# A two-helix minibinder against a polyketide cyclase family protein

The starting design was a 63-residue minibinder, two helices joined by a loop, modelled against a Marinilabiliaceae protein of the polyketide cyclase / dehydrase and lipid transport family.

Target, possibly a single domain: MTRFESEIKDVNQPASAIYQVLSNFDNFDHLLPEDKISNWQSFGDSCRFEVVGLGQFGLKIVNKDADKMVKYTADGSVPFNFFLWVQLKEIDSSTTKIKVTLDADLNPMLKMVASGPLKKFVGLLAEAIASHTY

Starting binder: DDDEEEEEEERRRRRRLRRYYKKLQEILELLKKMGDKDMLASILVTLKAFIALLEEFLEEFEQ

Here is the predicted structure of the unmutated complex.
Amino acid sequence: MTRFESEIKDVNQPASAIYQVLSNFDNFDHLLPEDKISNWQSFGDSCRFEVVGLGQFGLKIVNKDADKMVKYTADGSVPFNFFLWVQLKEIDSSTTKIKVTLDADLNPMLKMVASGPLKKFVGLLAEAIASHTY
Amino acid sequence: DDDEEEEEEERRRRRRLRRYYKKLQEILELLKKMGDKDMLASILVTLKAFIALLEEFLEEFEQ
């Protein structure tokens, strides 16, 4: 697999606050962009939804380590296998460092076209976690 | 002659790859503009868009 990692980000939250959001898809219900996502279903460790104009997608949690890590993969059919995970390291009671990692099973052609954009996507996800209102 | 044709073919391949790079970059820019809602939830839209575009890419370049 090809690995992409974000920069390490500081989040002004205890690790437990971040972990609680990331480890349960029930916590996403009120955050969804309703003009882009429809038919949202959460089962805690998995979700399914439709993206307007693009079809159905889903994610599932395949590994959790409380306050330290959450790992995801696709829940359903995908053109390539991937794992996406967030590592958390609490520095003090109000600050946590995070890193986002993506492992993707990319053939050489996908590596050529997607490596730059996937690295940026991983970075944007880390920024989204850091900027989220907990 | 053969070297020139190989160089032209490589230029065409690079142009096709650049088109898909640009499309992927445009998806990232749209994520930034969707910022009326929490950016974390908007990541789900972006991820699906990436997967769909990369699936299209595979169909074009591996056939």

The binder's first helix lay along the target's helical stretch from Val113 to Leu124, and its loop reached target His132. Its second helix presented a long, mostly hydrophobic face to target residues including Phe57, Pro79 and Phe121.

Nothing was measured in a lab: every structure and outcome here was computed. Each design was compared with the parent sequence, the best so far, and its substitutions were kept only if it did better.

## The loop and the two helical faces

Consider K37L. Relative to the parent sequence, predicted affinity fell sharply. Binder Lys37, in the loop, had no steady target contact, yet with leucine the binder could not be placed reliably. The contacts did not explain why.

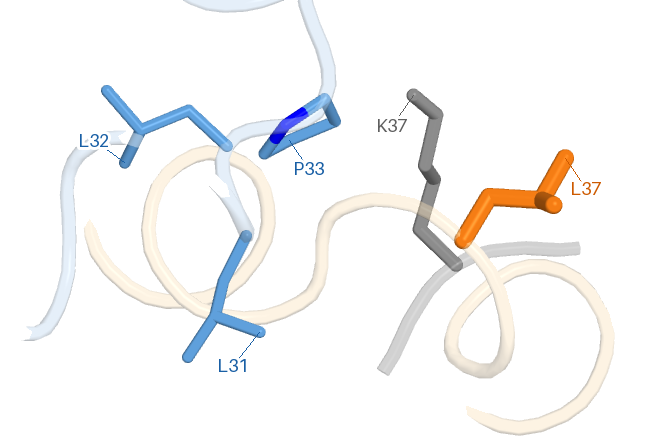
K37L laid onto the earlier pose near target Leu31, Leu32 and Pro33, with the old side chain gray, the new one orange and target residues blue. The close-ups each come from a single predicted structure, whose polar contacts are dashed; the text goes by what most predictions agree on, which may be fewer bonds.

For I51L with A52V, in the second helix, the result was a gain in predicted binding. Binder Leu51 kept isoleucine's contacts with target Phe57 and Pro79 and added Phe80 and Phe82. Binder Val52 settled against target Leu54, which alanine had only grazed. Either substitution may have filled hydrophobic space better, and both were carried forward.

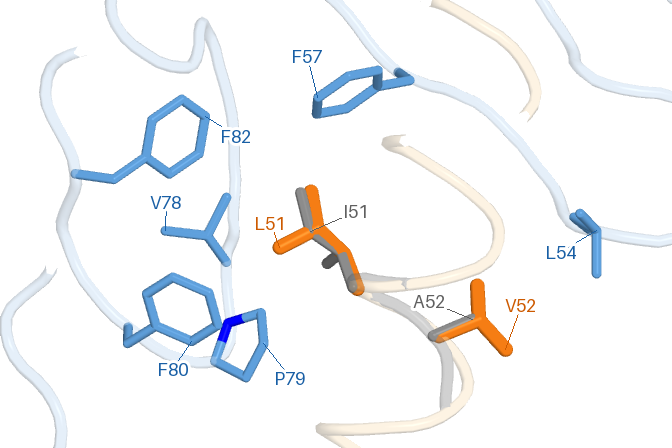
I51L and A52V among target Leu54, Phe57, Pro79, Phe80 and Phe82.

With L24I and I43N, the target was expected to be held far more weakly. Binder Leu24 had rested on target Val113, Ala114 and Pro117, and binder Ile43 on target Phe121 and Leu125. No dependable pose remained. Burying a polar asparagine was a plausible cost, though the substitutions were not separated.

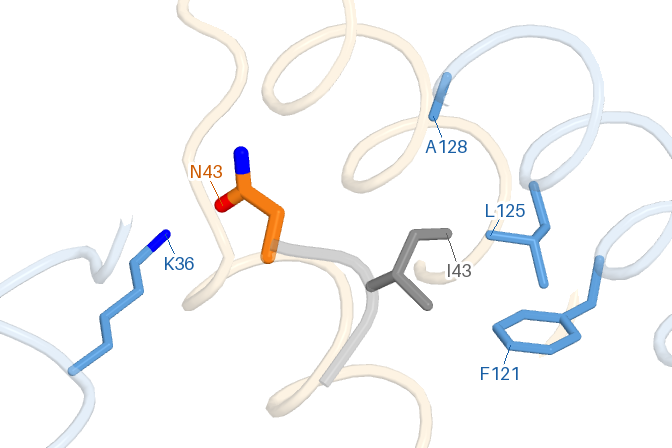
I43N laid onto the earlier pose near target Phe121, Leu125 and Ala128.

T46L with E62Q, both in the second helix, lowered predicted affinity. Binder Leu46 met target Phe121 as threonine had, and binder Gln62 only brushed target Asn107. Despite some new packing elsewhere, the first helix lost contacts with target Val113 and Phe121, suggesting a shifted fit.

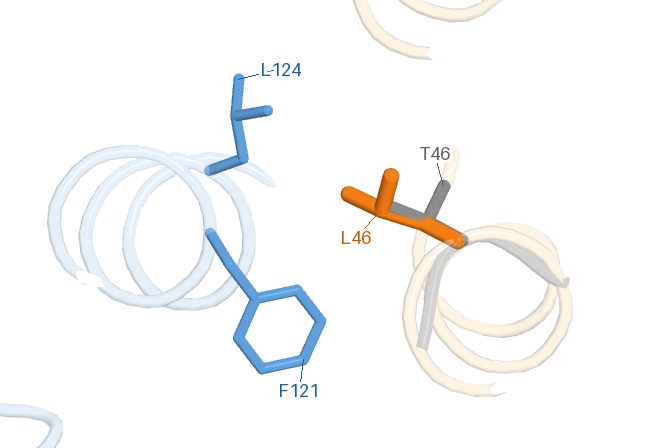
T46L beside target Phe121 and Leu124.

## Aromatic contacts along the second helix

For F57W, the result was a large loss of predicted binding. The binder's Phe57 had leaned on target Met109, Leu110 and Val113, whereas tryptophan left the pose uncertain. Its larger ring system may not have fitted there.

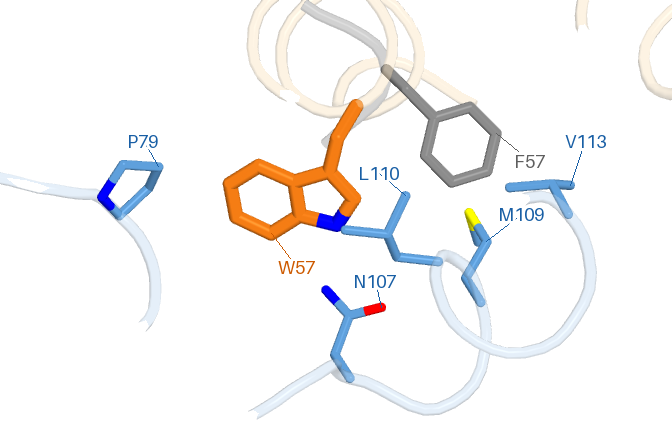
Binder F57W near target Met109, Leu110 and Val113.

With F50N, the modelled hold on the target was much weaker. Binder Phe50 had nestled against target Pro117, Leu118 and Phe121, and asparagine gave no convincing complex. A small polar amide was probably a poor replacement on this nonpolar patch.

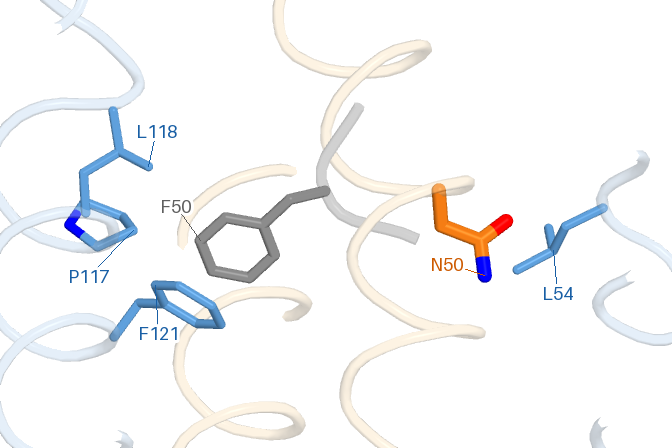
F50N laid onto the earlier pose near target Pro117, Leu118 and Phe121.

Consider K32Y with L47F. Predicted affinity dropped steeply. Binder Tyr32 kept lysine's contact with target Leu124, while binder Phe47 kept leucine's contacts with target Phe57 and Phe121 and added Phe82. However, binder Leu51 lost target Phe82, binder Tyr21 lost target Val113, and binder Gln25 lost its hydrogen bond to target Lys120. The added bulk may have displaced neighbouring side chains.

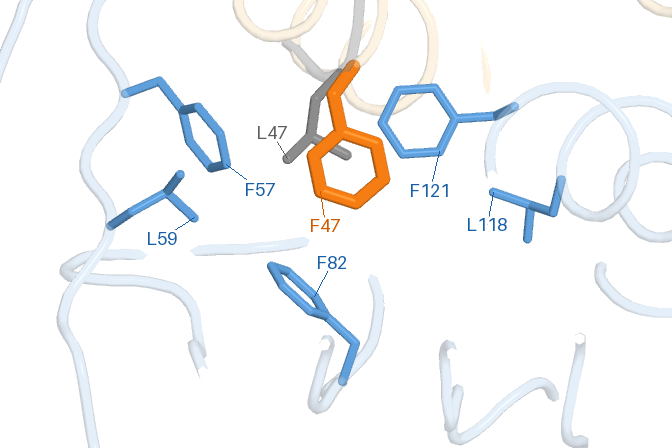
L47F among target Phe57, Phe82 and Phe121.

## The first helix

For I27A, the result was a gain in computed binding. Neither isoleucine nor alanine made steady contact with the target, so the effect was presumably indirect, perhaps through how the binder's helices sat together. Binder Leu17 gained target Val113, while binder Phe57 lost target Leu110. The substitution was kept.

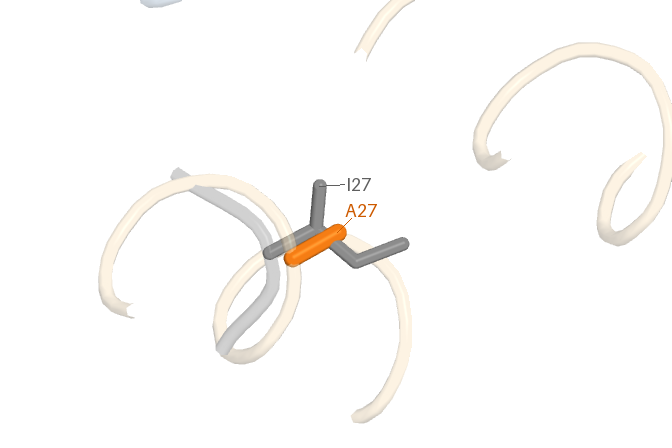
I27A, with no target residue close enough to draw.

With L28F and E55A, the target was predicted to be held far more loosely. Binder Leu28 had fitted among target Pro117, Lys120, Phe121 and Leu124, and binder Glu55, on the second helix, had touched target Pro79. The new design could not be positioned with confidence. Crowding by the ring or loss of the glutamate could have been responsible.

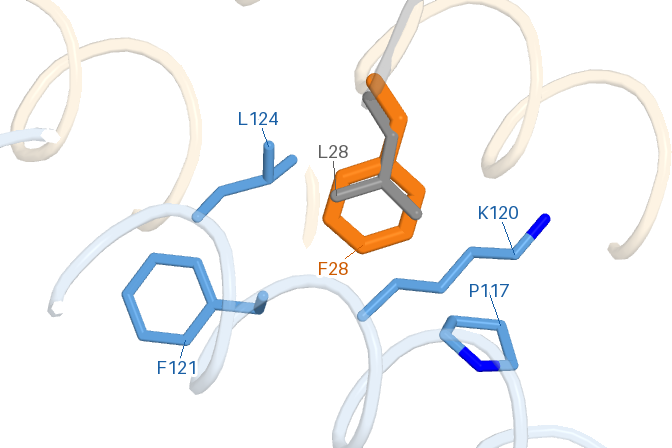
L28F among target Pro117, Lys120, Phe121 and Leu124.

L24M with L30E raised predicted affinity. Binder Met24 lay against target Ala114 and Pro117, without leucine's contact to Val113. Binder Glu30 just reached target Lys36, where leucine had no steady partner. Methionine's flexibility or a weak charge attraction might have helped, and both substitutions joined the parent sequence.

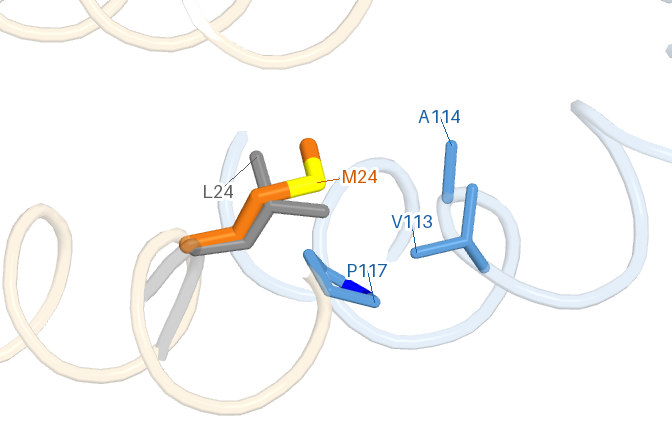
L24M beside target Val113, Ala114 and Pro117.

## Along the length of the second helix

For L40P with A41M, the result was a large loss of modelled binding. At binder position 40, proline kept target His132 but gave up Phe28 and Ala128. At binder position 41, methionine kept target Leu32 and traded Leu31 for Phe28, Pro33, Ile37 and Trp40. That wider reach may have crowded the site, or proline may have strained the start of the helix.

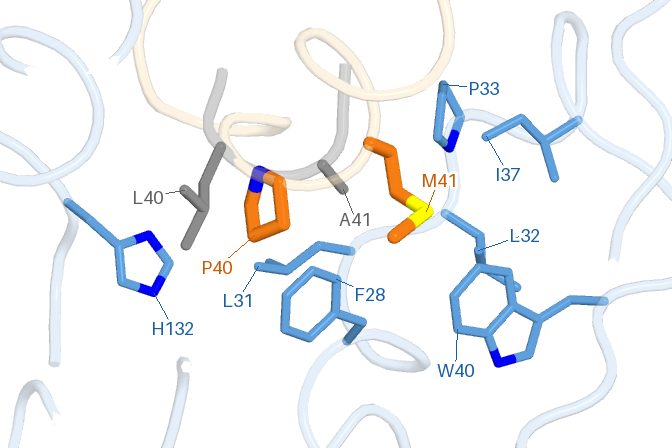
L40P and A41M near target Phe28, Leu32, Trp40 and His132.

With K48L and L58I, a much weaker hold was predicted. Binder Lys48 had lain along target Val51, Leu54, Gly55 and Phe57 while hydrogen bonding to the backbone of Gln56. Binder Leu58 had touched target Leu110. No reliable pose emerged, perhaps because leucine lacks lysine's polar tip, though the beta-branched isoleucine could also have contributed.

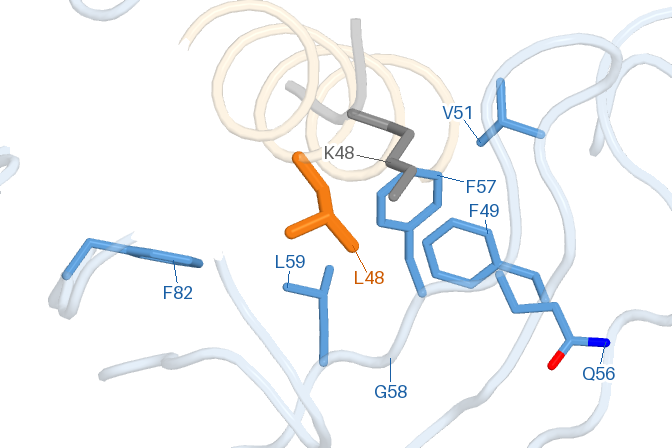
K48L near target Val51, Gln56 and Phe57.

Consider L47F alone. Predicted affinity was about unchanged, so the parent sequence stayed. Binder Phe47 again added target Phe82 while binder Leu51 lost it, apparently an even trade. This cast suspicion on K32Y in the earlier pairing, although the parent had since changed.

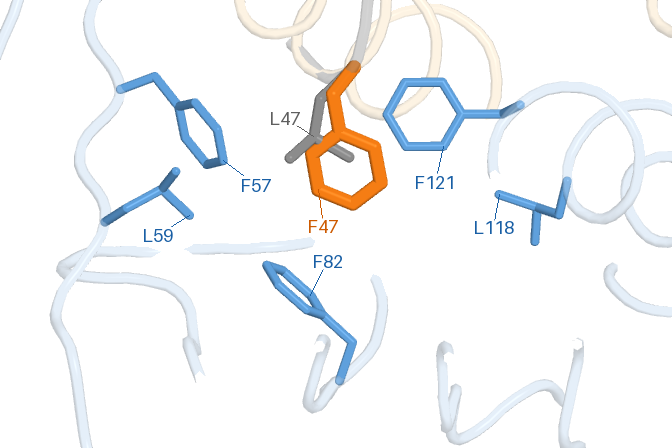
L47F beside target Phe57, Leu59, Phe82 and Phe121.

For K48E with V52A, predicted binding fell far below the parent's. Binder Lys48 had supplied packing and a backbone hydrogen bond, and binder Val52 had covered target Leu54; without them, the pose was unresolved. Because the starting binder had accommodated Ala52, the charge reversal seemed the likelier cause.

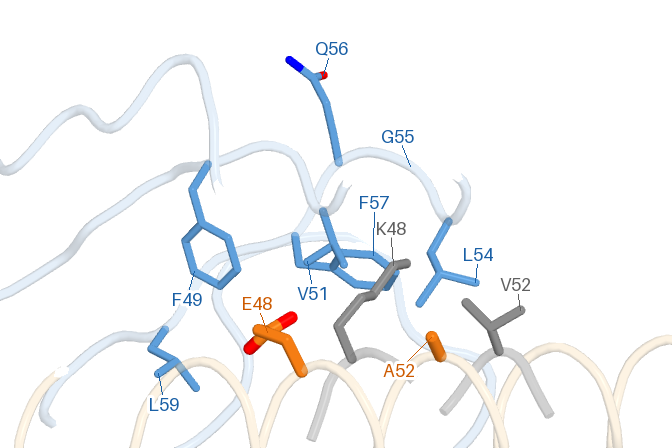
K48E and V52A near target Val51, Leu54, Gln56 and Phe57.

## The loop and its flanking helices

With D38S and L40I, the target was expected to be held much less tightly. Binder Asp38 had hydrogen bonded to target His132 and the backbone of Thr133, whereas serine bonded to the backbone of target Leu31. Binder Ile40 kept target Phe28 but lost Ala128 and His132. Together, the substitutions appeared to loosen the loop from the target's C-terminal end.

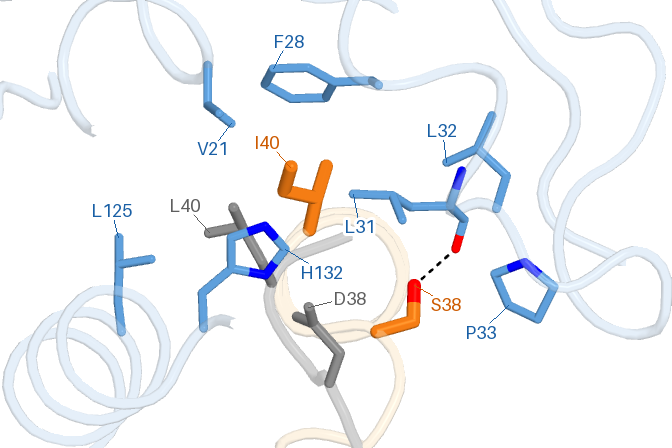
D38S and L40I near target Phe28, Leu31 and His132.

L47F with L58M lowered predicted affinity. Binder Phe47 again took over target Phe82 from binder Leu51, and binder Met58 touched target Leu110 as leucine had. Since L47F alone was about neutral, methionine or the combination was probably responsible, though the contacts offered no clear reason.

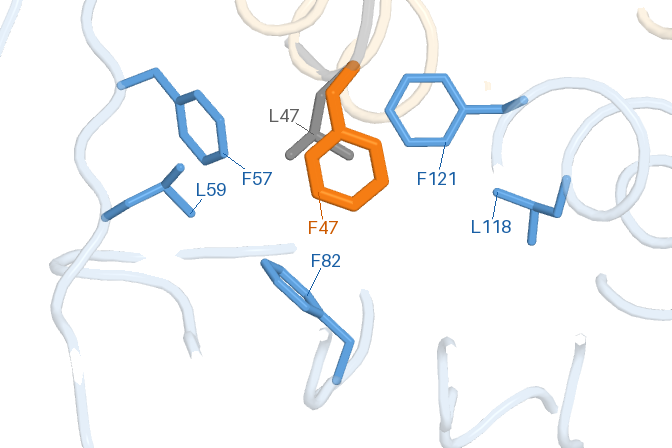
L47F among target Phe57, Phe82, Leu118 and Phe121.

For M24F with M39L, the result was a large loss of computed binding. Binder Phe24 kept target Pro117 but exchanged Ala114 for Val113. In the loop, binder Leu39 kept target Ala128 and lost Glu127. Flexible methionine may have followed either surface better than a ring or a branched chain.

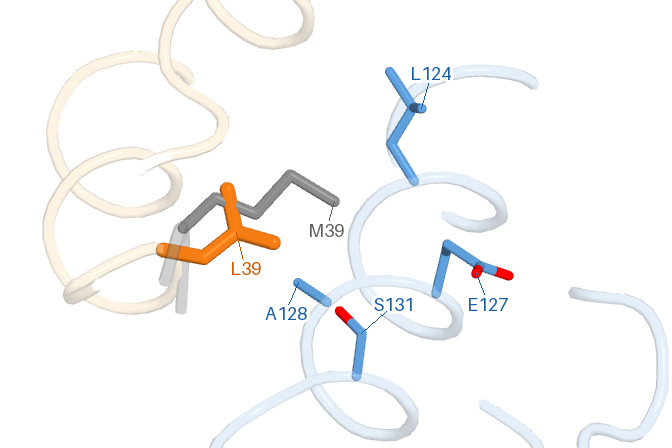
M39L near target Leu124, Glu127 and Ala128.

## The whole interface

The best design carried L24M, I27A, L30E, I51L and A52V, and was predicted to bind far better than the start, with a confidently modelled interface.

Final binder: DDDEEEEEEERRRRRRLRRYYKKMQEALEELKKMGDKDMLASILVTLKAFLVLLEEFLEEFEQ

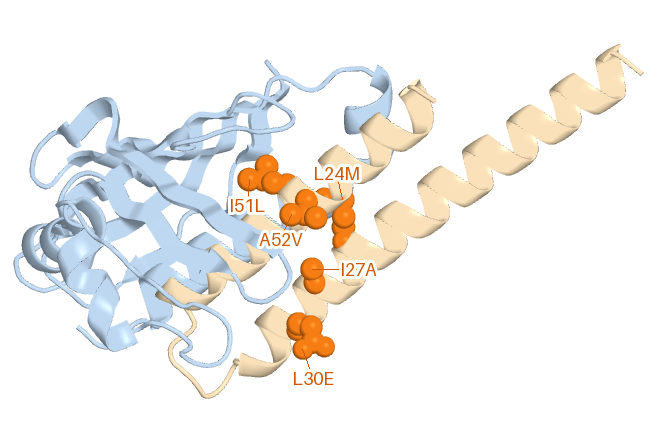
The final complex, with the target pale blue, the binder pale orange and side chains that differ from the start as orange spheres.

The predictions favored a closely fitted hydrophobic face on the binder's second helix, built around Leu40, Ile43, Leu44, Leu47, Phe50, Leu51, Val52 and Phe57. Single substitutions supported phenylalanine over asparagine at binder position 50 and over tryptophan at 57, while 47 accepted leucine or phenylalanine. On the first helix, the favored binder had Leu28 against the target, a small alanine at 27, and Met24 together with Glu30.

The predictions also favored keeping binder Lys37 and the hydrogen-bonding Asp38 and Lys48, though those two were only changed alongside other residues. They argued against putting asparagine into the hydrophobic face, and against designs that added aromatic bulk at binder positions 24, 28 or 32, each likewise tested only as part of a pair.